# Fitting a helical minibinder to a Saccharibacteria protein

The target is a pyridoxamine 5'-phosphate oxidase family protein from Candidatus Saccharibacteria, possibly a single domain of it. The site spans several strands, their neighboring loops and a short helix.

Target sequence: MNNFNSVRVGCLATTNADGSPRATPLHFALTDTQLVWLSSETAVHSQNISRDPRVSFTMWKSPTIALRIDGTARVASGDEARALTRAFREKLGNSPKLPGAFVYAVDRVK

Starting binder, 84 residues: SKEVKELKKQLQAVMKQINGKKKSAEEYEALQAELFALLVEAQALLAEFEGDKKILAKLEQMAKDIVFYHDYADYLIGEAEKNS

In silico complex, binder last:
Amino acid sequence: MNNFNSVRVGCLATTNADGSPRATPLHFALTDTQLVWLSSETAVHSQNISRDPRVSFTMWKSPTIALRIDGTARVASGDEARALTRAFREKLGNSPKLPGAFVYAVDRVK
Amino acid sequence: SKEVKELKKQLQAVMKQINGKKKSAEEYEALQAELFALLVEAQALLAEFEGDKKILAKLEQMAKDIVFYHDYADYLIGEAEKNS
């Protein structure tokens, strides 16, 4: 379940304006209640989310051990964004800052 | 290994192009596709060199850079399309 702490990259599925799919590899973090990533708000996958927030996110630990999180992505703000950014940095360490980066979150059902 | 050194050379070349002169959305999409191909290659090499800590560390750093630049390319594509 939370055994995905060592997995750093997953794949985000978003919907383009014309309805076609887009798959974007992203660094991510998992909290007990949320899937988290940081990306620029003007990135194509971020614009897709602004238009249609429904997403799917898949990660793999091995060929037989995977997790898929389906939900709606939203931009976190205020204290929530600070806490989620901290979780992301604790897992992934320092990384170059993307221009206009927002903290994106998907609330986990389980 | 020879494959890991070649992968690093290819990655550095793509990063240099992304960090260089401003390009069209179409050009950034092509570079992004190159980054994805490099990611696939890095994943295959990670599996091949399981157990070699030094090579794995290099490959993990390259994969980290590839994923970052793929996301950054998505930003550059988005900016180029909005301003066209």

Every structure and outcome here came from a prediction model, and no binding was measured in an experiment.

The binder initially met the target mostly through its third helix, with help from the second. A script chose the mutations, and each variant was built on and compared with the reference, the best design up to that point.

## The third helix and the target's strands

The first variant was Q32->E + D71->G + Y75->W. Binder Q32 had hydrogen-bonded to target R22, while D71 lay against target L26 and L98 and hydrogen-bonded to S39. Binder Y75 rested on the target's S40, A43 and P99. The result was a large predicted loss, and the model could not place the binder reliably. Glycine removes a side chain and tends to destabilize helices, while tryptophan needs extra room, so either may have contributed.

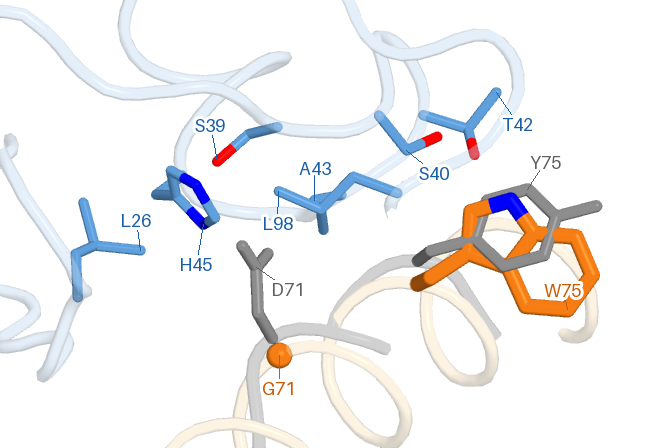
Y75->W and D71->G near target L26, S39, S40 and A43, with old side chains gray, new ones orange and target residues blue. In every panel, a dashed line is a polar contact in that particular model; a bond that most other predictions lack is treated as absent in the text.

D71->L + D74->S changed both aspartates in this stretch. Besides the bond from D71 to target S39, it involved the extensive network of binder D74: a salt bridge to target R22, contact with A43, V44 and H45, and hydrogen bonds to the latter two, including their backbone. This variant was far inferior by the score, with no dependable pose. Leucine's side chain cannot hydrogen-bond and serine is short and uncharged, which probably left polar target groups without partners.

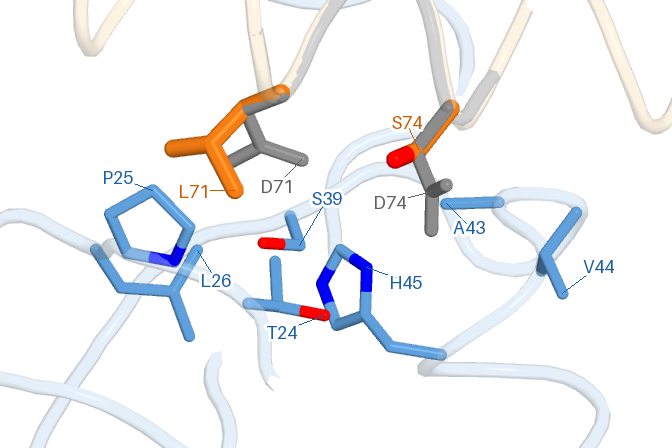
D74->S and D71->L near target L26, S39, V44 and H45, with the variant laid onto the earlier design's pose.

In V67->W + I77->L + E79->T, the outgoing valine had nestled against target V9, L26 and H27, the isoleucine had touched V44, and the glutamate had hydrogen-bonded to T42. A large predicted loss followed, and the binder's position became uncertain. Tryptophan may be too big for the valine's space, though the other mutations could share the blame.

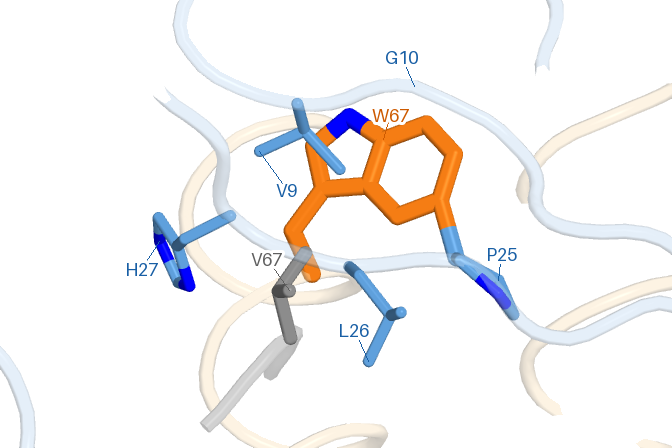
V67->W beside target V9, P25, L26 and H27.

Q32->W + D71->T replaced the binder's hydrogen-bonding partners for target R22 and S39. By the score it fell far below the reference, and no trustworthy complex emerged. Threonine is a relatively poor helix former and tryptophan a poor mimic of glutamine, so both polar links may have suffered.

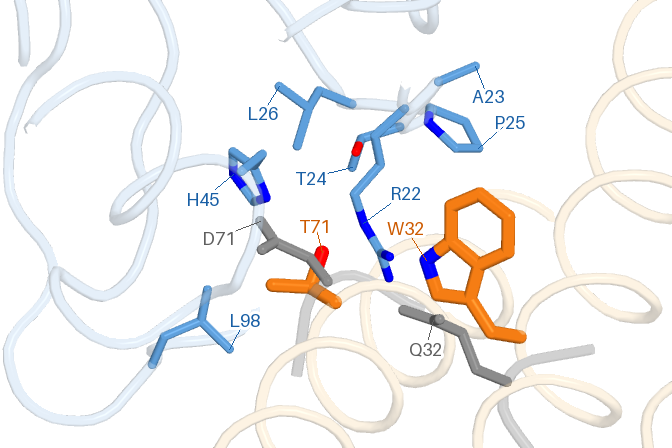
D71->T and Q32->W near target R22, P25, L26 and L98.

## The binder's C-terminal end

E81->I + K82->R altered residues that only grazed the target, at V44 and T42 respectively. The variant was superior by the score and became the reference. Binder I81 made no lasting contact and R82 still just brushed target T42, but elsewhere binder E29 formed a salt bridge with target R22. The local contacts do not explain the gain, so the effect may have been indirect.

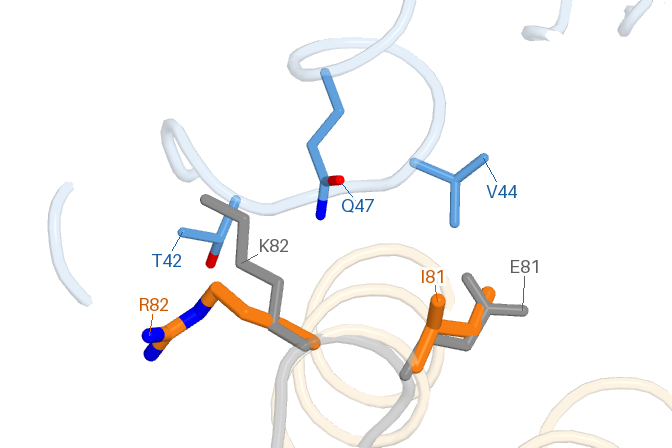
K82->R and E81->I near target T42, V44 and Q47.

## Around target R22 and the proline-containing loop

With I81 and R82 carried forward, Q32->E + V67->T + D74->W changed two binder partners of target R22, along with the valine lying against target V9, L26 and H27. It gave a predicted loss. The binder adopted a different pose, in which none of the new residues kept hold of the target. Plausibly, tryptophan could not fit the tight polar setting of D74.

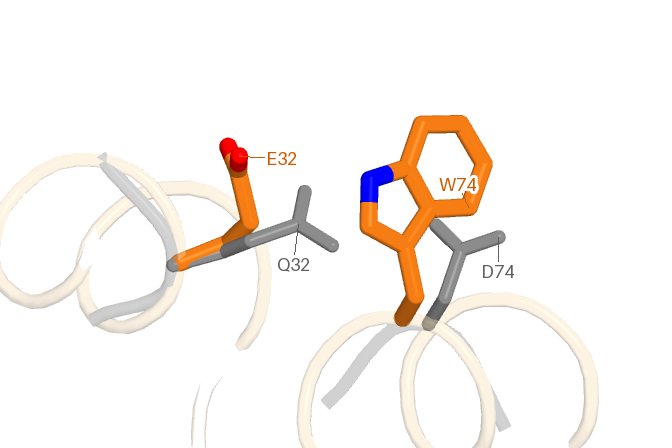
D74->W and Q32->E, with the old binder laid onto the new pose and no target residue close enough to be drawn.

F36->I + Y72->E removed two aromatic rings. Binder F36 had only skimmed target P25, whereas Y72 covered L98 and P99 in a target loop. The score put this variant far behind, and its placement was unreliable. A charged glutamate is probably a poor cover for leucine and proline, although F36 might also have supported the binder's own fold.

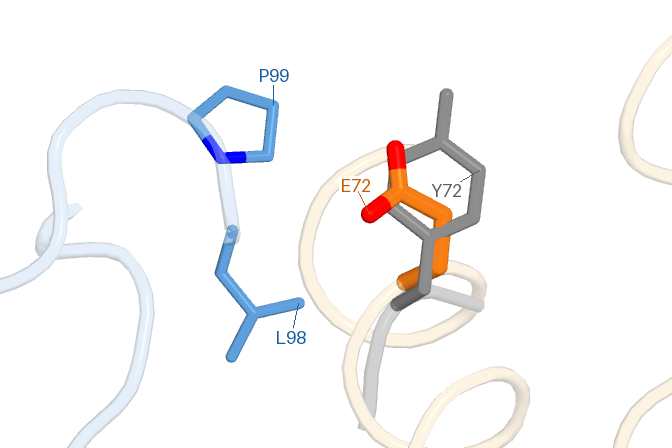
Y72->E near target L98 and P99, with the variant laid onto the earlier design's pose.

Next came F36->V + K64->Q + D74->L. Binder F36 lightly touched target P25, K64 leaned on H27 and hydrogen-bonded to the backbone of L92 and N94, and D74 linked R22 to the target's short helix. The predicted loss was large, with no convincing docking. Leucine roughly matches aspartate in shape but lacks its charge and hydrogen-bond acceptors, making that swap a likely contributor.

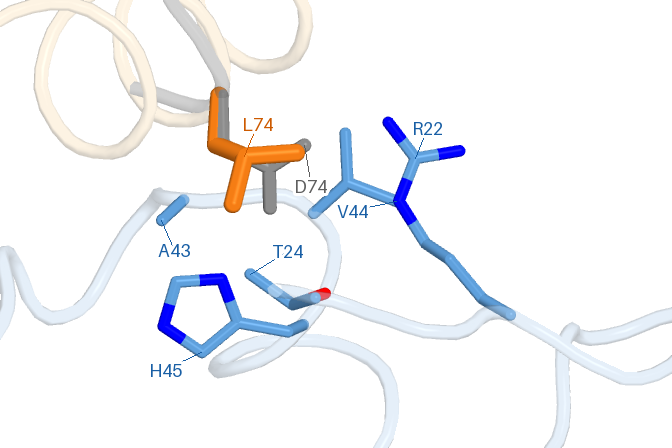
D74->L near target R22, A43, V44 and H45, with the variant laid onto the earlier design's pose.

L39->M + F68->R exchanged a leucine now in marginal contact with target P25 and a phenylalanine seated on target P96 and L98. This proved far inferior by the score, and the model settled on no clear arrangement. Methionine is a mild substitution, so suspicion falls more on placing arginine's charge against a nonpolar patch.

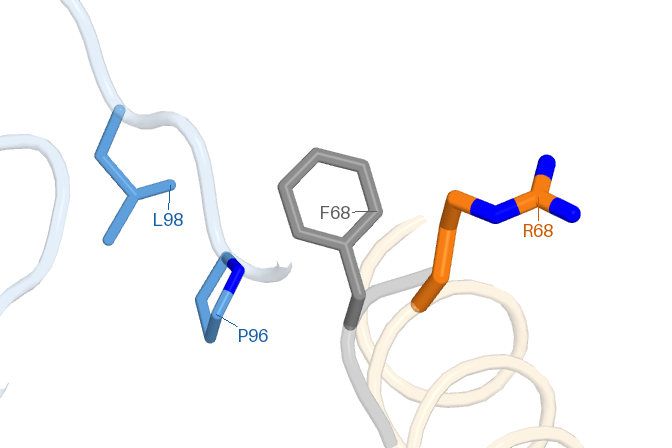
F68->R beside target P96 and L98.

## Along the target's short helix

D74->E + Y75->D + E79->D involved the binder's link to target R22, V44 and H45, its ring on target S40 and P99, and its hydrogen bond to T42. The outcome was a large predicted loss without a credible pose. Positions 74 and 79 kept their charge but changed their reach, which may have misaligned hydrogen bonds, while position 75 lost its broad aromatic surface.

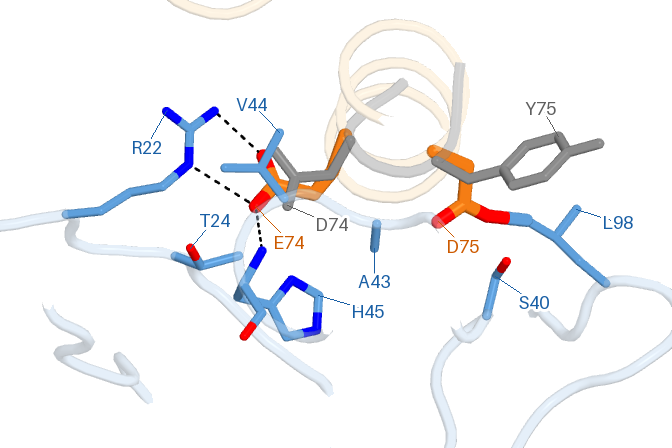
D74->E and Y75->D near target R22, S40, A43 and H45.

In K64->D + D71->Q + I77->E, the old lysine had contacted target H27 and the L92 and N94 backbone. The aspartate had touched target L26 and bonded to S39, and the isoleucine had rested on V44. A predicted gain made this the new reference.

Binder D64 formed a salt bridge with target R8, and both touched and hydrogen-bonded to H27. Q71 kept the L26 and S39 contacts while reaching target L98 and the backbone of L38, probably because glutamine is longer and can donate hydrogen bonds as well as accept them. E77 stayed on target V44 and paired with R22, while binder E29 lost its bridge to that arginine and D74 its bond to the H45 backbone. No single mutation could be credited.

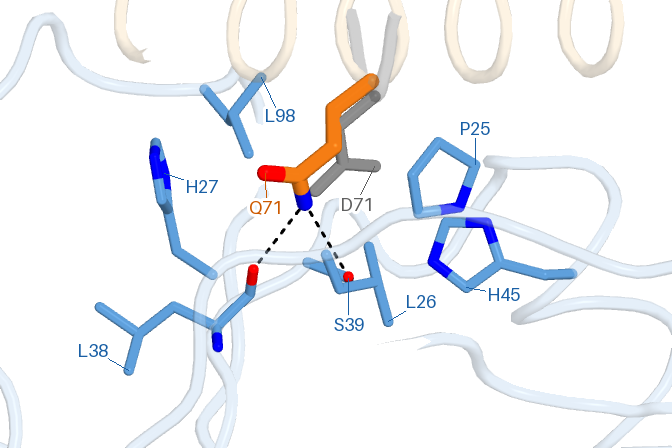
D71->Q among target L26, L38, S39 and L98.

On that background, L39->N + Y75->T + G78->Q changed a faint contact with target P25, the ring on S40 and P99, and a glycine whose backbone hydrogen-bonded to target Q47. It was far inferior by the score. Binder Q78 met target T42, V44 and Q47, but N39 and T75 made only glancing contacts. Binder F68 moved from target P96 to K97, Q71 left L98, and E79 lost its bond to T42. New contacts, including binder F36 with target P25 and D64 with P96, apparently did not make up for this rearrangement.

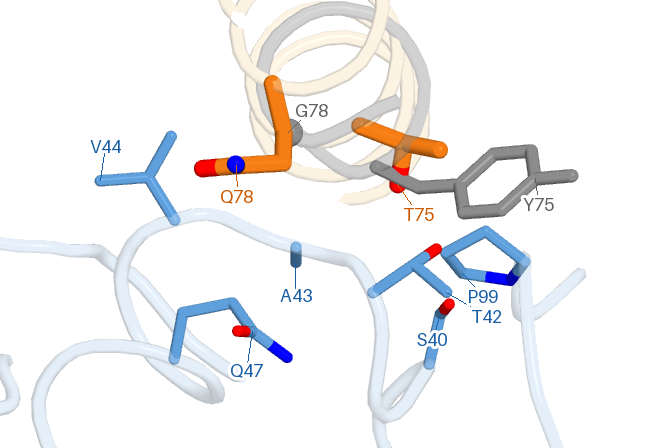
G78->Q and Y75->T near target S40, T42, Q47 and P99.

V67->I + Y75->F added a carbon to the residue facing target V9, L26 and H27, and removed the hydroxyl from the ring on S40 and P99. The predicted loss was large. Binder I67 kept the valine's partners and added target P25, while F75 touched S40, T42 and A43 but no longer P99. Crowding or the shifted ring may have mattered, but the contacts hardly explain so large a drop.

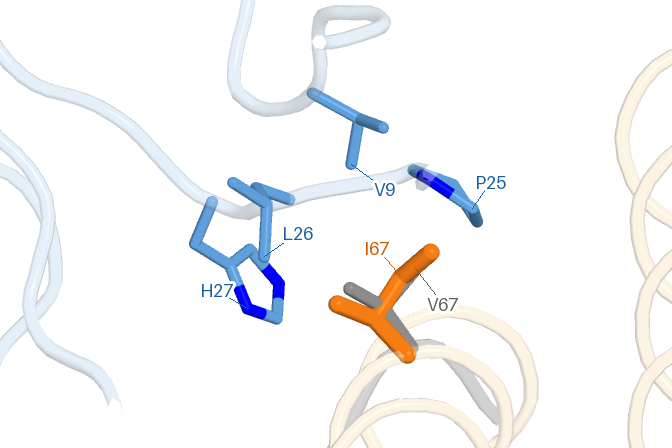
V67->I against target V9, P25, L26 and H27.

## The binder's partners for target R22 and V44

Q10->K + A63->V + E77->N combined two binder positions lacking persistent target contact with the glutamate that bridged to target R22 and touched V44. It came out superior by the score and took over as the reference. K10 and V63 stayed off the interface, and N77 retained only the V44 contact. Binder E29 regained its salt bridge to target R22, and D74 its bond to the H45 backbone. A neutral residue at 77 may have eased competition for the arginine, though effects on the binder's fold were also possible.

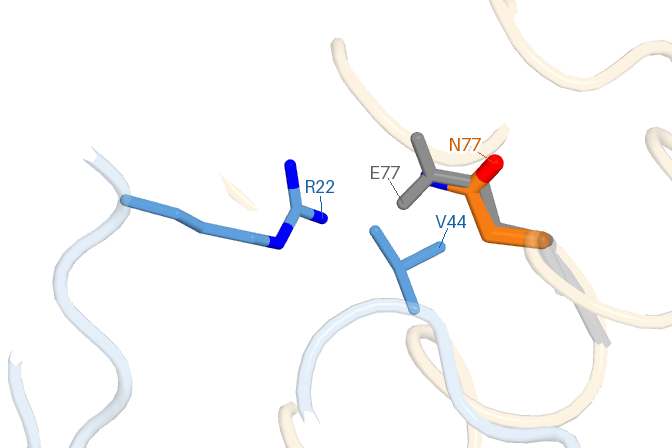
E77->N near target R22 and V44.

Q71->D + D74->A + G78->N changed the binder's hydrogen-bonding links to target L38 and S39, to R22, V44 and H45, and to Q47. The variant showed a predicted loss. The pose shifted and all three new residues touched the target only lightly. Binder F36 gained target C11, A23 and P25, while V67 left L26 and F68 left P96 and L98. Since D71 had sat well in the starting design, losing the D74 carboxylate or crowding position 78 seemed likelier causes.

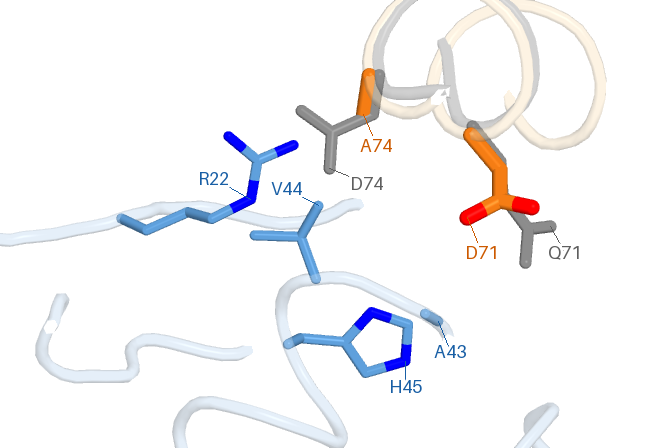
D74->A and Q71->D near target R22, A43, V44 and H45, with the old binder laid onto the new pose.

E3->D + V14->T + N77->E altered two first-helix residues away from the interface, plus the asparagine on target V44. It was inferior by the score. D3 and T14 stayed clear of the target. E77 again touched target V44 and paired with R22, while binder E29 lost its bridge and D74 its contact with target A43. This fitted the idea of competition for R22, although a polar threonine might also have weakened the binder's core.

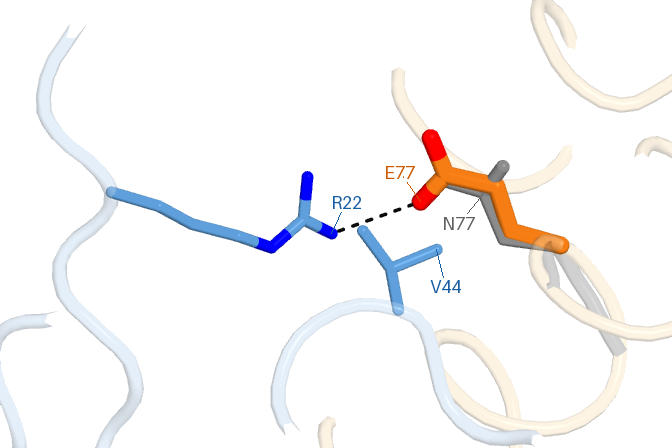
N77->E near target R22 and V44.

## What the target wants

The best design overall came from the Q10->K + A63->V + E77->N variant. It was far superior to the start by the score, with a confidently modelled interface. Its differences from the start were Q10->K + A63->V + K64->D + D71->Q + I77->N + E81->I + K82->R.

Final binder: SKEVKELKKKLQAVMKQINGKKKSAEEYEALQAELFALLVEAQALLAEFEGDKKILAKLEQMVDDIVFYHQYADYLNGEAIRNS

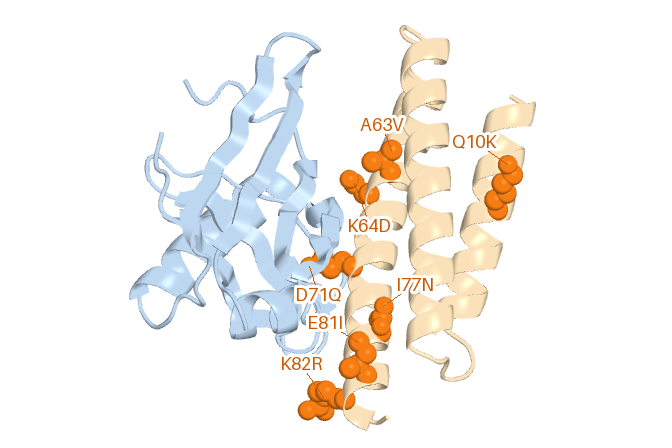
The whole final complex, with the target pale blue, the binder pale orange and side chains that differ from the start as orange spheres.

The predictions favor a third helix that combines precise polar contacts with closely fitted nonpolar ones, though mutations were always tested in groups. Its center is aspartate at binder position 74, tying target R22 to V44 and H45. Every variant replacing it was a predicted loss. Glutamine at 71 suits target S39 and the L38 backbone, and aspartate at 64 complements R8 and H27.

The favored packing uses binder V67 against target V9, L26 and H27, and H70 against T24 and P25. The aromatic binder residues F68, Y72 and Y75 cover the target's P96, L98 and P99. At the edges, binder E29 and Q32 engage target R22, neutral N77 touches V44, G78 bonds to Q47, and E79 and R82 meet T42.

The predictions argue against charges in place of those three aromatic rings, extra bulk at 67 or 78, and even conservative swaps at 74 or 75. More tentatively, they disfavor another acid at 77, whose salt bridge to target R22 appeared only at the expense of the one from binder E29.